Researcher: The target is a small ubiquitin-related modifier (SUMO) from Brassiceae, and the binder is a nanobody.

Target sequence: MSATQEDDKKPVDEGEARIILKVKIVDGYEVIFRMQRSAQLKKLMNAFCDRNFVDFDSIIFLFDGRPLRAEQTPDELDMKDGDEIEAMLNQSGGP

Starting binder: QVQLVETGGGLVQTGGSLRLSCKASGRTDSIYIMGWFRQAPGKERDFVAKISWSSGTITYADSVKGRFTISRDNASNMVYLLMNNLKPEDTAVYYCAARLRSRRPRLIYFGKIYWGQGTQVTVSS

Co-folded model of the target and the binder:
């Protein structure tokens, strides 16, 4: 028997928390992004690649020295306002 | 070094279409990515579309998705931007852009963007 799933209320998400993140490359150039904490980093990554005219597949993004995945969110990673993401050329090694 | 030459700009009515062309010459065997930017008066140069030379992957700015189509002709080193359903806010100087592959894969920098001279697109209401 299926359980009833009556959820009476969902809050209106007008004021969802936003976060400012800095995306920088090795030589000190940085771009500042504002996004919702619940949004996927994919949007930030795509925007960075478009702005800097690079292929998405050629860039690796790092947070605290760990590679980011496009589907992750600032909430999942407990990012703070002003946190930095490092962008660098993805060096695909051959065997 | 690569030289880029744009053609195809002009005056068109809202809802109209234009096709921009960009021819690359010089060290075209090293091209990694080509695409288009645009700059409206008093604004920064904004990304429009790009196409990866190796993978063929295409991306567009959100403001032009569904209206603009980027394509390439490998044999002639040409890149095209077909612009449909043009709007007054598309009025800008359009620049062809290219990046060359780095010969030093251990370096973590993007290198120089090569720019064309720009071609004016004006969309009248």
């Amino acid at each position: 028997m299926s359980a009833t799933q009556e959820d009476d209320k969902k809050p209106v998400d007008e004021g969802e928390a936003r976060i400012i993140l800095k995306v920088k490359i090795v030589d000190g150039y940085e771009v500042i992004f504002r996004m919702q904490r619940s949004a996927q980093l994919k949007k930030l990554m795509n925007a960075f690649c478009d702005r800097n005219f690079v292929d998405f597949d050629s860039i690796i993004f790092l947070f605290d020295g760990r590679p980011l995945r496009a589907e992750q969110t600032p909430d999942e990673l407990d990012m703070k306002d002003g946190d930095e993401i490092e962008a660098m050329l993805n060096q695909s090694g051959g065997p | 070094q690569v030289q880029l030459v744009e053609t195809g700009g002009g005056l068109v009515q809202t809802g109209g279409s234009l096709r921009l062309s960009c021819k690359a010459s010089g060290r075209t065997d090293s091209i990694y990515i080509m695409g288009w930017f645009r700059q409206a008066p008093g604004k920064e140069r904004d990304f429009v579309a790009k196409i990866s030379w190796s993978s063929g992957t295409i991306t567009y700015a959100d403001s032009v998705k569904g209206r603009f189509t980027i394509s390439r002709d490998n044999a002639s080193n040409m890149v095209y931007l077909l612009m449909n359903n043009l709007k007054p806010e598309d009025t800008a100087v359009y620049y062809c852009a290219a990046r060359l592959r780095s010969r030093r894969p251990r370096l973590i920098y993007f290198g120089k963007i090569y720019w064309g001279q720009g071609t004016q697109v004006t969309v009248s209401s």

How does the binder sit?

Modeller: Every structure and binding effect here, however plausible, is computed rather than measured. Numbering runs sequentially along each chain, without an antibody scheme. The binder's I33, F37, K50, A97, R99 and I113 surround target F53, a loop residue. CDR1 and CDR2 make polar contacts with target D50, D55 and S58, while CDR3 reaches the hydrophobic target residues I25, V26 and I59. Each round mutates the best binder so far, the template.

Researcher: Take I33T+R106T. I33 rests against target F53 and V54, while R106 has no stable contact. Does affinity go up or down?

Modeller: Down, in the prediction. T33 keeps target F53 but loses V54, and binder I113 also leaves that ring. Threonine may be too small and polar to cover this hydrophobic spot.

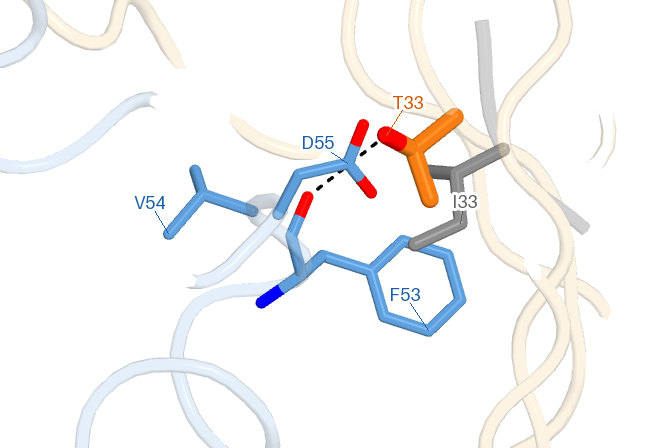
I33T beside target F53, V54 and D55, with the old side chain gray, the new one orange and target residues blue. Each close-up shows one of several predicted models, with close polar atoms joined by dashes; the text counts only contacts that most of the models share.

Researcher: Would G35A+R99N be a step backward? G35 grazes target F53. R99 hydrogen-bonds to the target backbone at N52 and F53 and lies against F53 and V54.

Modeller: Yes, predicted binding worsens sharply, and no reliable pose emerges. Asparagine is probably too short to replace arginine's bonds, though the alanine could also contribute.

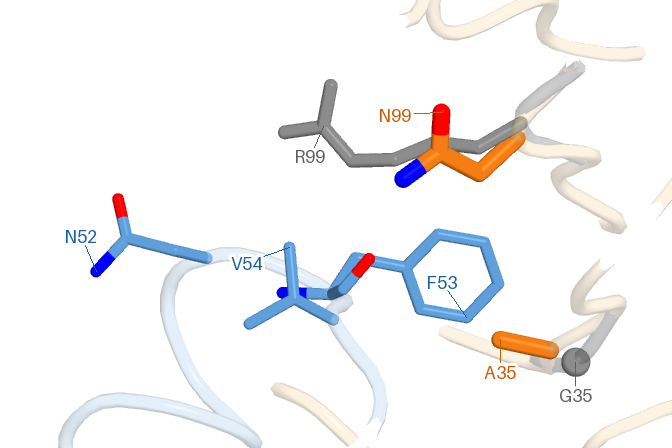
G35A+R99N laid onto the template's pose, near target N52, F53 and V54.

Researcher: I33K+R106G changes the isoleucine on target F53 and V54, plus the contact-free arginine. Does the binder hold on differently?

Modeller: Yes, it is predicted to lose much of its hold, with no dependable pose. A charge may be costly beside those hydrophobic side chains.

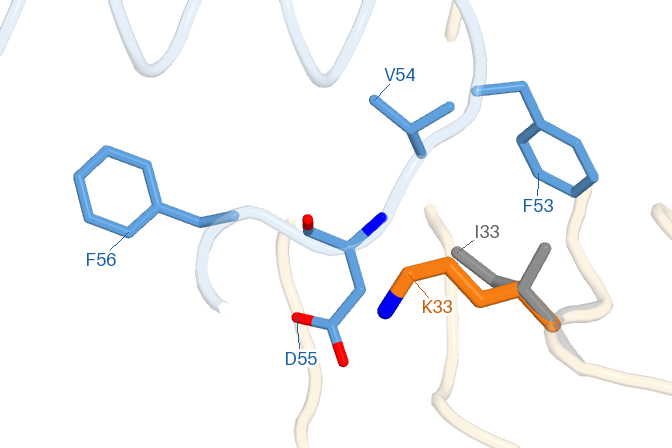
I33K laid onto the template's pose, near target F53, V54 and D55.

Researcher: I108 touches target V26, and F110 touches target I25, F48, V54 and I59. Does I108G+F110L make a stronger partner?

Modeller: No, about an equivalent one as modelled, so the template stays. L110 meets target I25, V54 and L89, G108 makes a backbone hydrogen bond with target L89, and binder E44 gains a salt bridge to target R51. These gains may offset the lost packing.

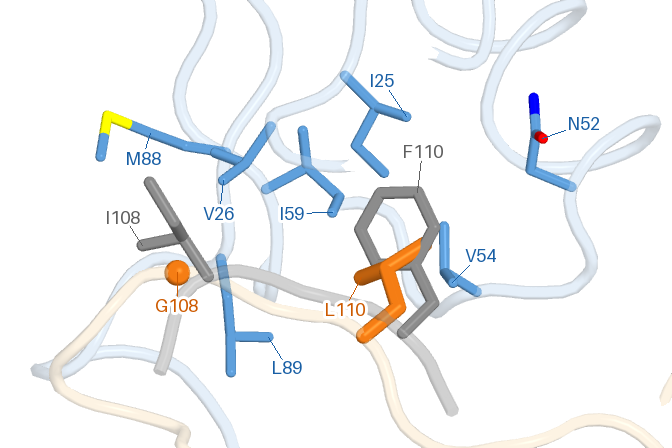
I108G+F110L with target I25, V26, V54, I59 and L89.

Researcher: S52 hydrogen-bonds to target D55, and A97 sits against target F53. Would S52K+A97R raise or lower binding?

Modeller: Lower it, the prediction says. K52 forms a salt bridge with target D55 and R97 bonds to the backbone of target R51, but binder Y32 and I113 lose packing. The longer side chains may crowd their neighbours.

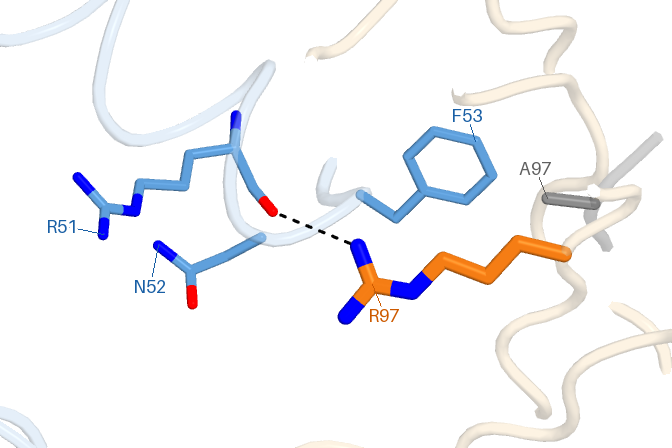
A97R with target R51, N52 and F53.

Researcher: Might S52L+I108P bind more poorly? It replaces the serine bonded to target D55 and the isoleucine on target V26.

Modeller: No, it is expected to bind better, and becomes the template. L52 lies against target D55, and P108 touches target V26 and M88. Binder K50 gains backbone bonds to target C49 and V54, and binder R101 reaches target P95. Proline may steady CDR3, but neither mutation is tested alone.

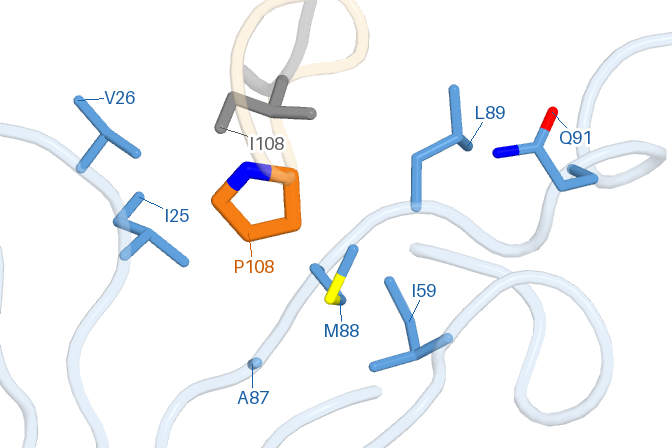
I108P with target I25, V26, M88 and L89.

Researcher: Besides those backbone bonds, K50 has a salt bridge to target D50 and, like I113, touches target F53. Which way does K50G+I113L push affinity?

Modeller: Far down, as computed. The pose shifts, with L113 still on target F53 and G50 only brushing it. Losing lysine's polar network is the likeliest cause.

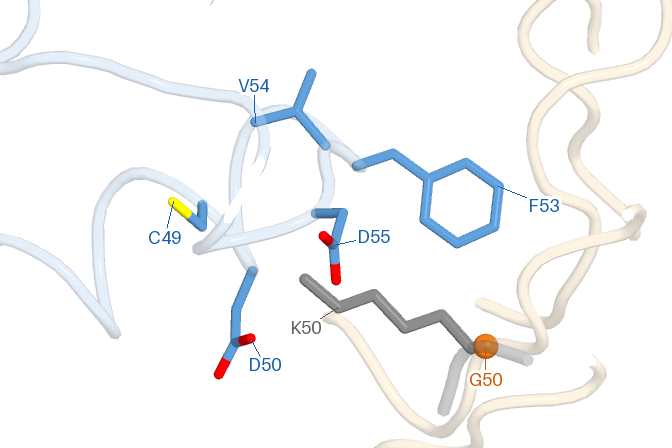
K50G with target C49, D50, F53 and V54.

Researcher: L107 skims target L89, and F110 now contacts target V54, I59 and L89. Is L107P+F110Y a step backward?

Modeller: Yes, modelled binding worsens. P107 makes no lasting contact, Y110 loses target I59, and binder P108 loses target M88. The hydroxyl may suit this greasy patch poorly, or consecutive prolines may distort the loop.

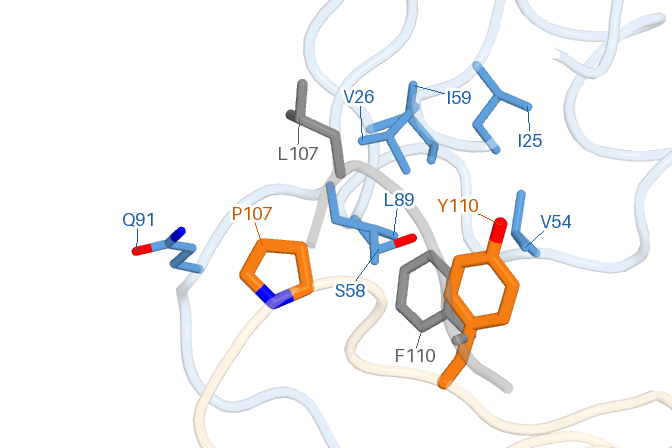
L107P+F110Y with target V54, I59 and L89.

Researcher: I33 now touches only target F53, and binder I58 has no regular partner. Does I33K+I58T alter the hold?

Modeller: Yes, the predicted hold is far weaker. K33 gains a salt bridge to target D55 and a backbone bond to target F53, but binder Y32 loses its hydrogen bonds to target D55 and S58. The new charge seems to disrupt a better arrangement.

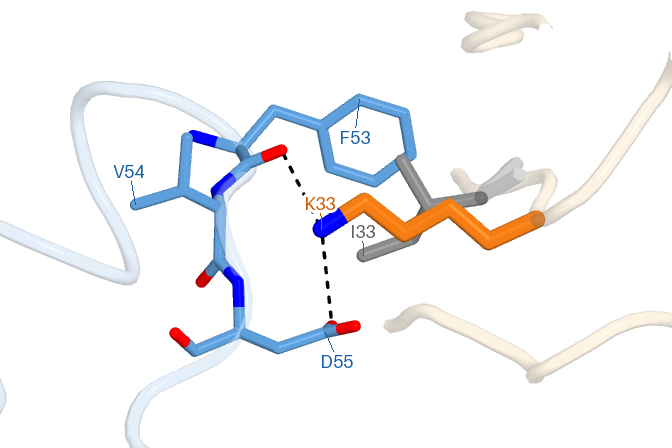
I33K with target F53, V54 and D55.

Researcher: Could I33K+F110L give a stronger partner? The old residues cover target F53 and target V54, I59 and L89, respectively.

Modeller: No, a much weaker one is predicted. K33 again pairs with target D55 as binder Y32 loses its bonds, and L110 meets target I25 and N52. Lysine is the main suspect, since it fares badly with three different companions.

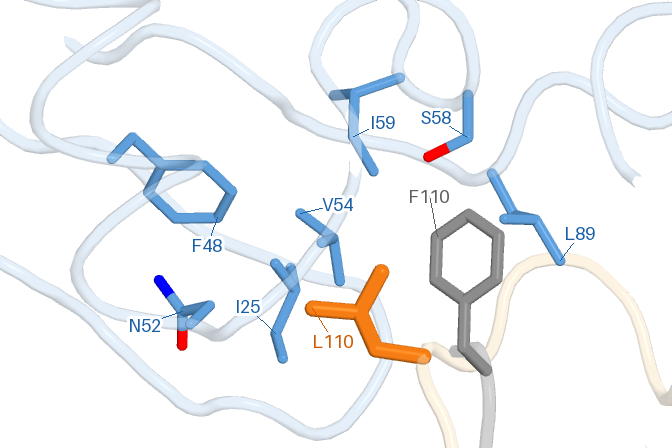
F110L with target I25, N52, V54, I59 and L89.

Researcher: G35 lightly touches target F53, and R101 leans on target P95. Should G35P+R101G raise or lower binding?

Modeller: It is expected to lower it greatly, and no trustworthy pose results. Proline may deform the strand at position 35, while glycine could loosen CDR3.

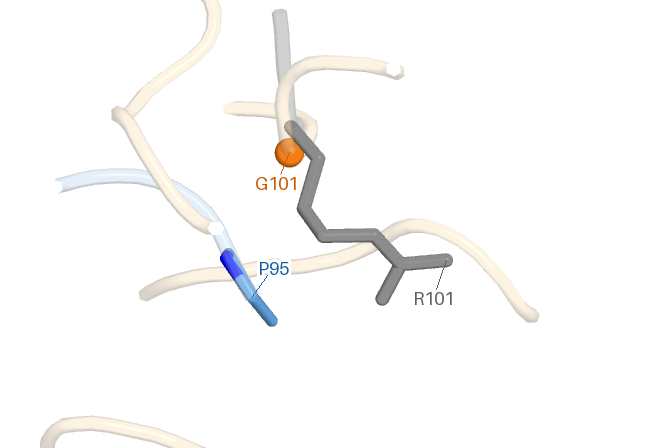
R101G laid onto the template's pose, near target P95.

Researcher: Might Y32F+L52M+S102A+R104M bind more poorly? Y32 hydrogen-bonds to target S58 and the D55 backbone, and touches target P95. L52 meets target D55, while S102 and R104 lack stable contacts.

Modeller: Yes, poorer binding is expected. M52 stays on target D55, but F32, A102 and M104 hold nothing steadily. That suggests the tyrosine hydroxyl anchors position 32, though four mutations blur the cause.

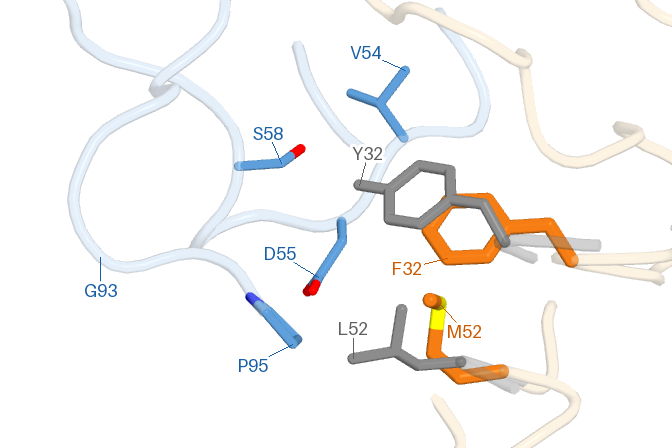
Y32F+L52M with target D55, S58 and P95.

Researcher: Does K50R+R99S+R104E+R106K move affinity up or down? K50 and R99 bond to the target backbone around F53, and K50 also pairs with target D50. The other two have no firm contact.

Modeller: Steeply down, by prediction, without a credible pose. Serine probably cannot reach as R99 does, and arginine may not fit lysine's place despite sharing its charge.

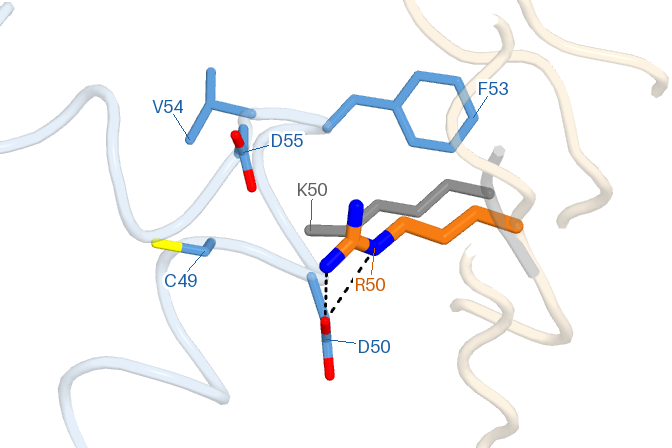
K50R with target C49, D50, F53 and V54.

Researcher: Would Y32D+L107F+F110L+I113Y set the binder back? Y32 bonds to target D55 and S58, L107 grazes target L89, F110 covers target V54, I59 and L89, and I113 meets target F53.

Modeller: Yes, a long way in predicted binding. The pose is too uncertain to explain it, though aspartate near target D55 could be repelled.

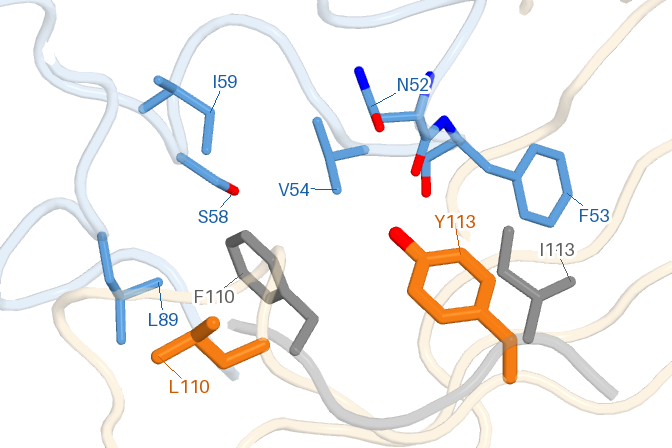
F110L+I113Y laid onto the template's pose, near target F53, V54, I59 and L89.

Researcher: R101 rests on target P95, and R104 has no settled contact. With R101K+R104W, does the binder hold on differently?

Modeller: Yes, it is predicted to hold better, and this becomes the template. K101 lets go, while W104 lies against target L89, G94 and P95. The broad indole plausibly adds packing by the target's tail, although its effect is not isolated.

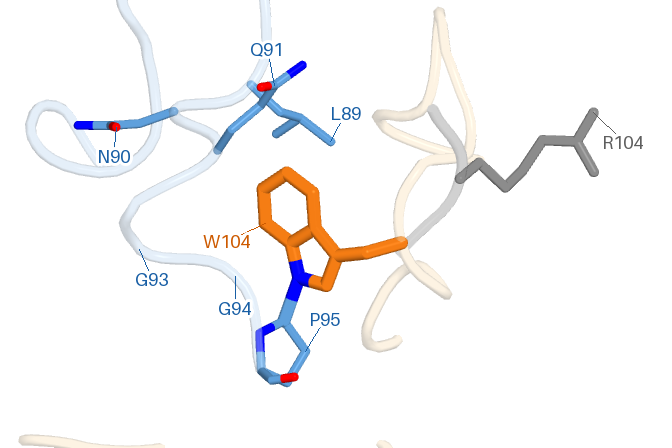
R104W with target L89, G94 and P95.

Researcher: Does S102R+W104S+P108L+Y109F make a stronger partner? W104 has those new contacts, and P108 touches target V26. Y109 rests on target L89, which S102 only brushes.

Modeller: Yes, a stronger one as modelled, and it is the new template. S104 disengages, but R102 meets target L89 and bonds to the backbone of target P95. L108 keeps target V26. F109 covers target I25, I59 and L89, taking over the first two from binder F110. Dropping the hydroxyl may let that ring settle into the patch, but the four mutations share the result.

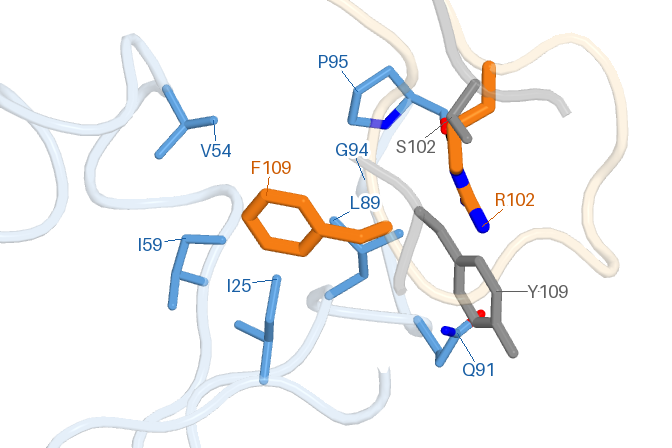
S102R+Y109F with target I25, I59, L89 and P95.

Researcher: Y32 bonds to target D55 and S58 and touches target V54 and P95, while I113 flanks target F53. Would Y32T+I113R raise or lower binding?

Modeller: Lower it, according to the prediction. The pose moves, T32 loses contact, and R113 remains on target F53. Threonine presumably lacks the reach to place its hydroxyl where tyrosine does.

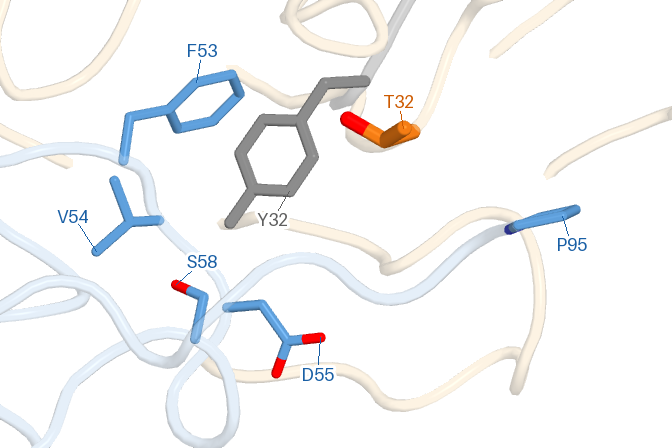
Y32T with target V54, D55, S58 and P95.

Researcher: G35 and A98 both just graze target F53. Might G35L+A98P bind more poorly?

Modeller: Yes, far poorer binding is expected, with no convincing pose. Leucine could crowd the space for target F53, and proline could distort the base of CDR3.

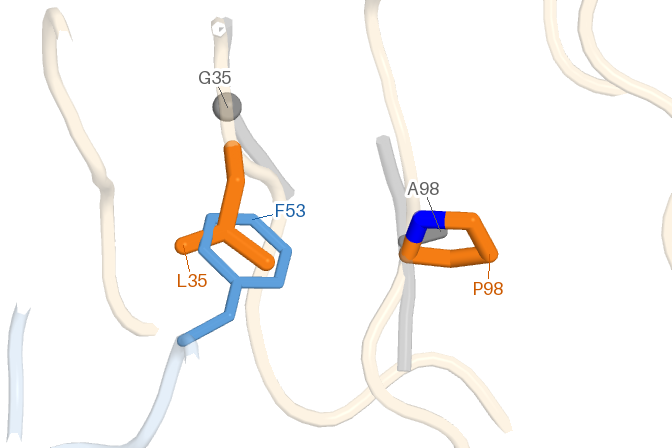
G35L+A98P laid onto the template's pose, near target F53.

Researcher: Which design comes out best overall?

Modeller: The one carrying S52L+R101K+S102R+R104S+I108L+Y109F relative to the start. It is predicted to bind far better than the starting binder, with a confidently modelled interface.

Final binder: QVQLVETGGGLVQTGGSLRLSCKASGRTDSIYIMGWFRQAPGKERDFVAKILWSSGTITYADSVKGRFTISRDNASNMVYLLMNNLKPEDTAVYYCAARLKRRSPRLLFFGKIYWGQGTQVTVSS

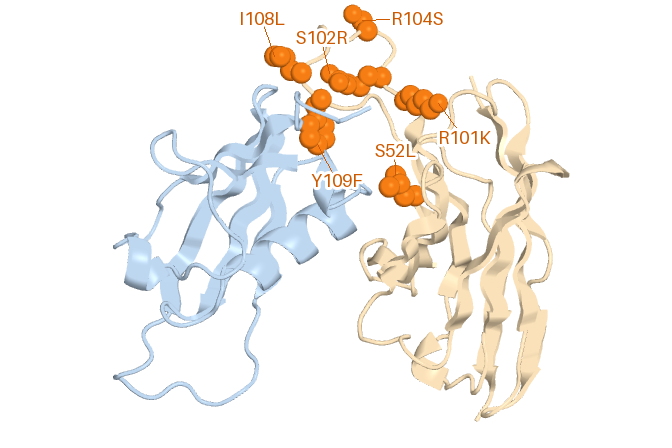
The final complex, with the target pale blue, the binder pale orange and side chains that differ from the start as orange spheres.

Researcher: What does this target want from a binder?

Modeller: The predictions favor a hydrophobic enclosure for target F53, built from binder I33, F37, A97 and I113. Around it they favor polar groups with reach: binder K50 and R99 bonding to the target backbone, K50 pairing with target D50, and binder Y32 bonding to target D55 and S58.

The gains come with changes at the edges of that core. Leucine is accepted at binder position 52. Nonpolar L108, F109 and F110 suit the target patch of I25, V26, V54, I59 and L89. Each improvement also brings a large CDR3 side chain to target P95, from binder position 101, 104 or 102.

The predictions disfavor variants that put lysine or threonine at binder position 33, shorten K50 or R99, replace Y32, or enlarge G35 or A97, though these changes always come with others. An added salt bridge appears to be a poor trade when it displaces existing packing and hydrogen bonds.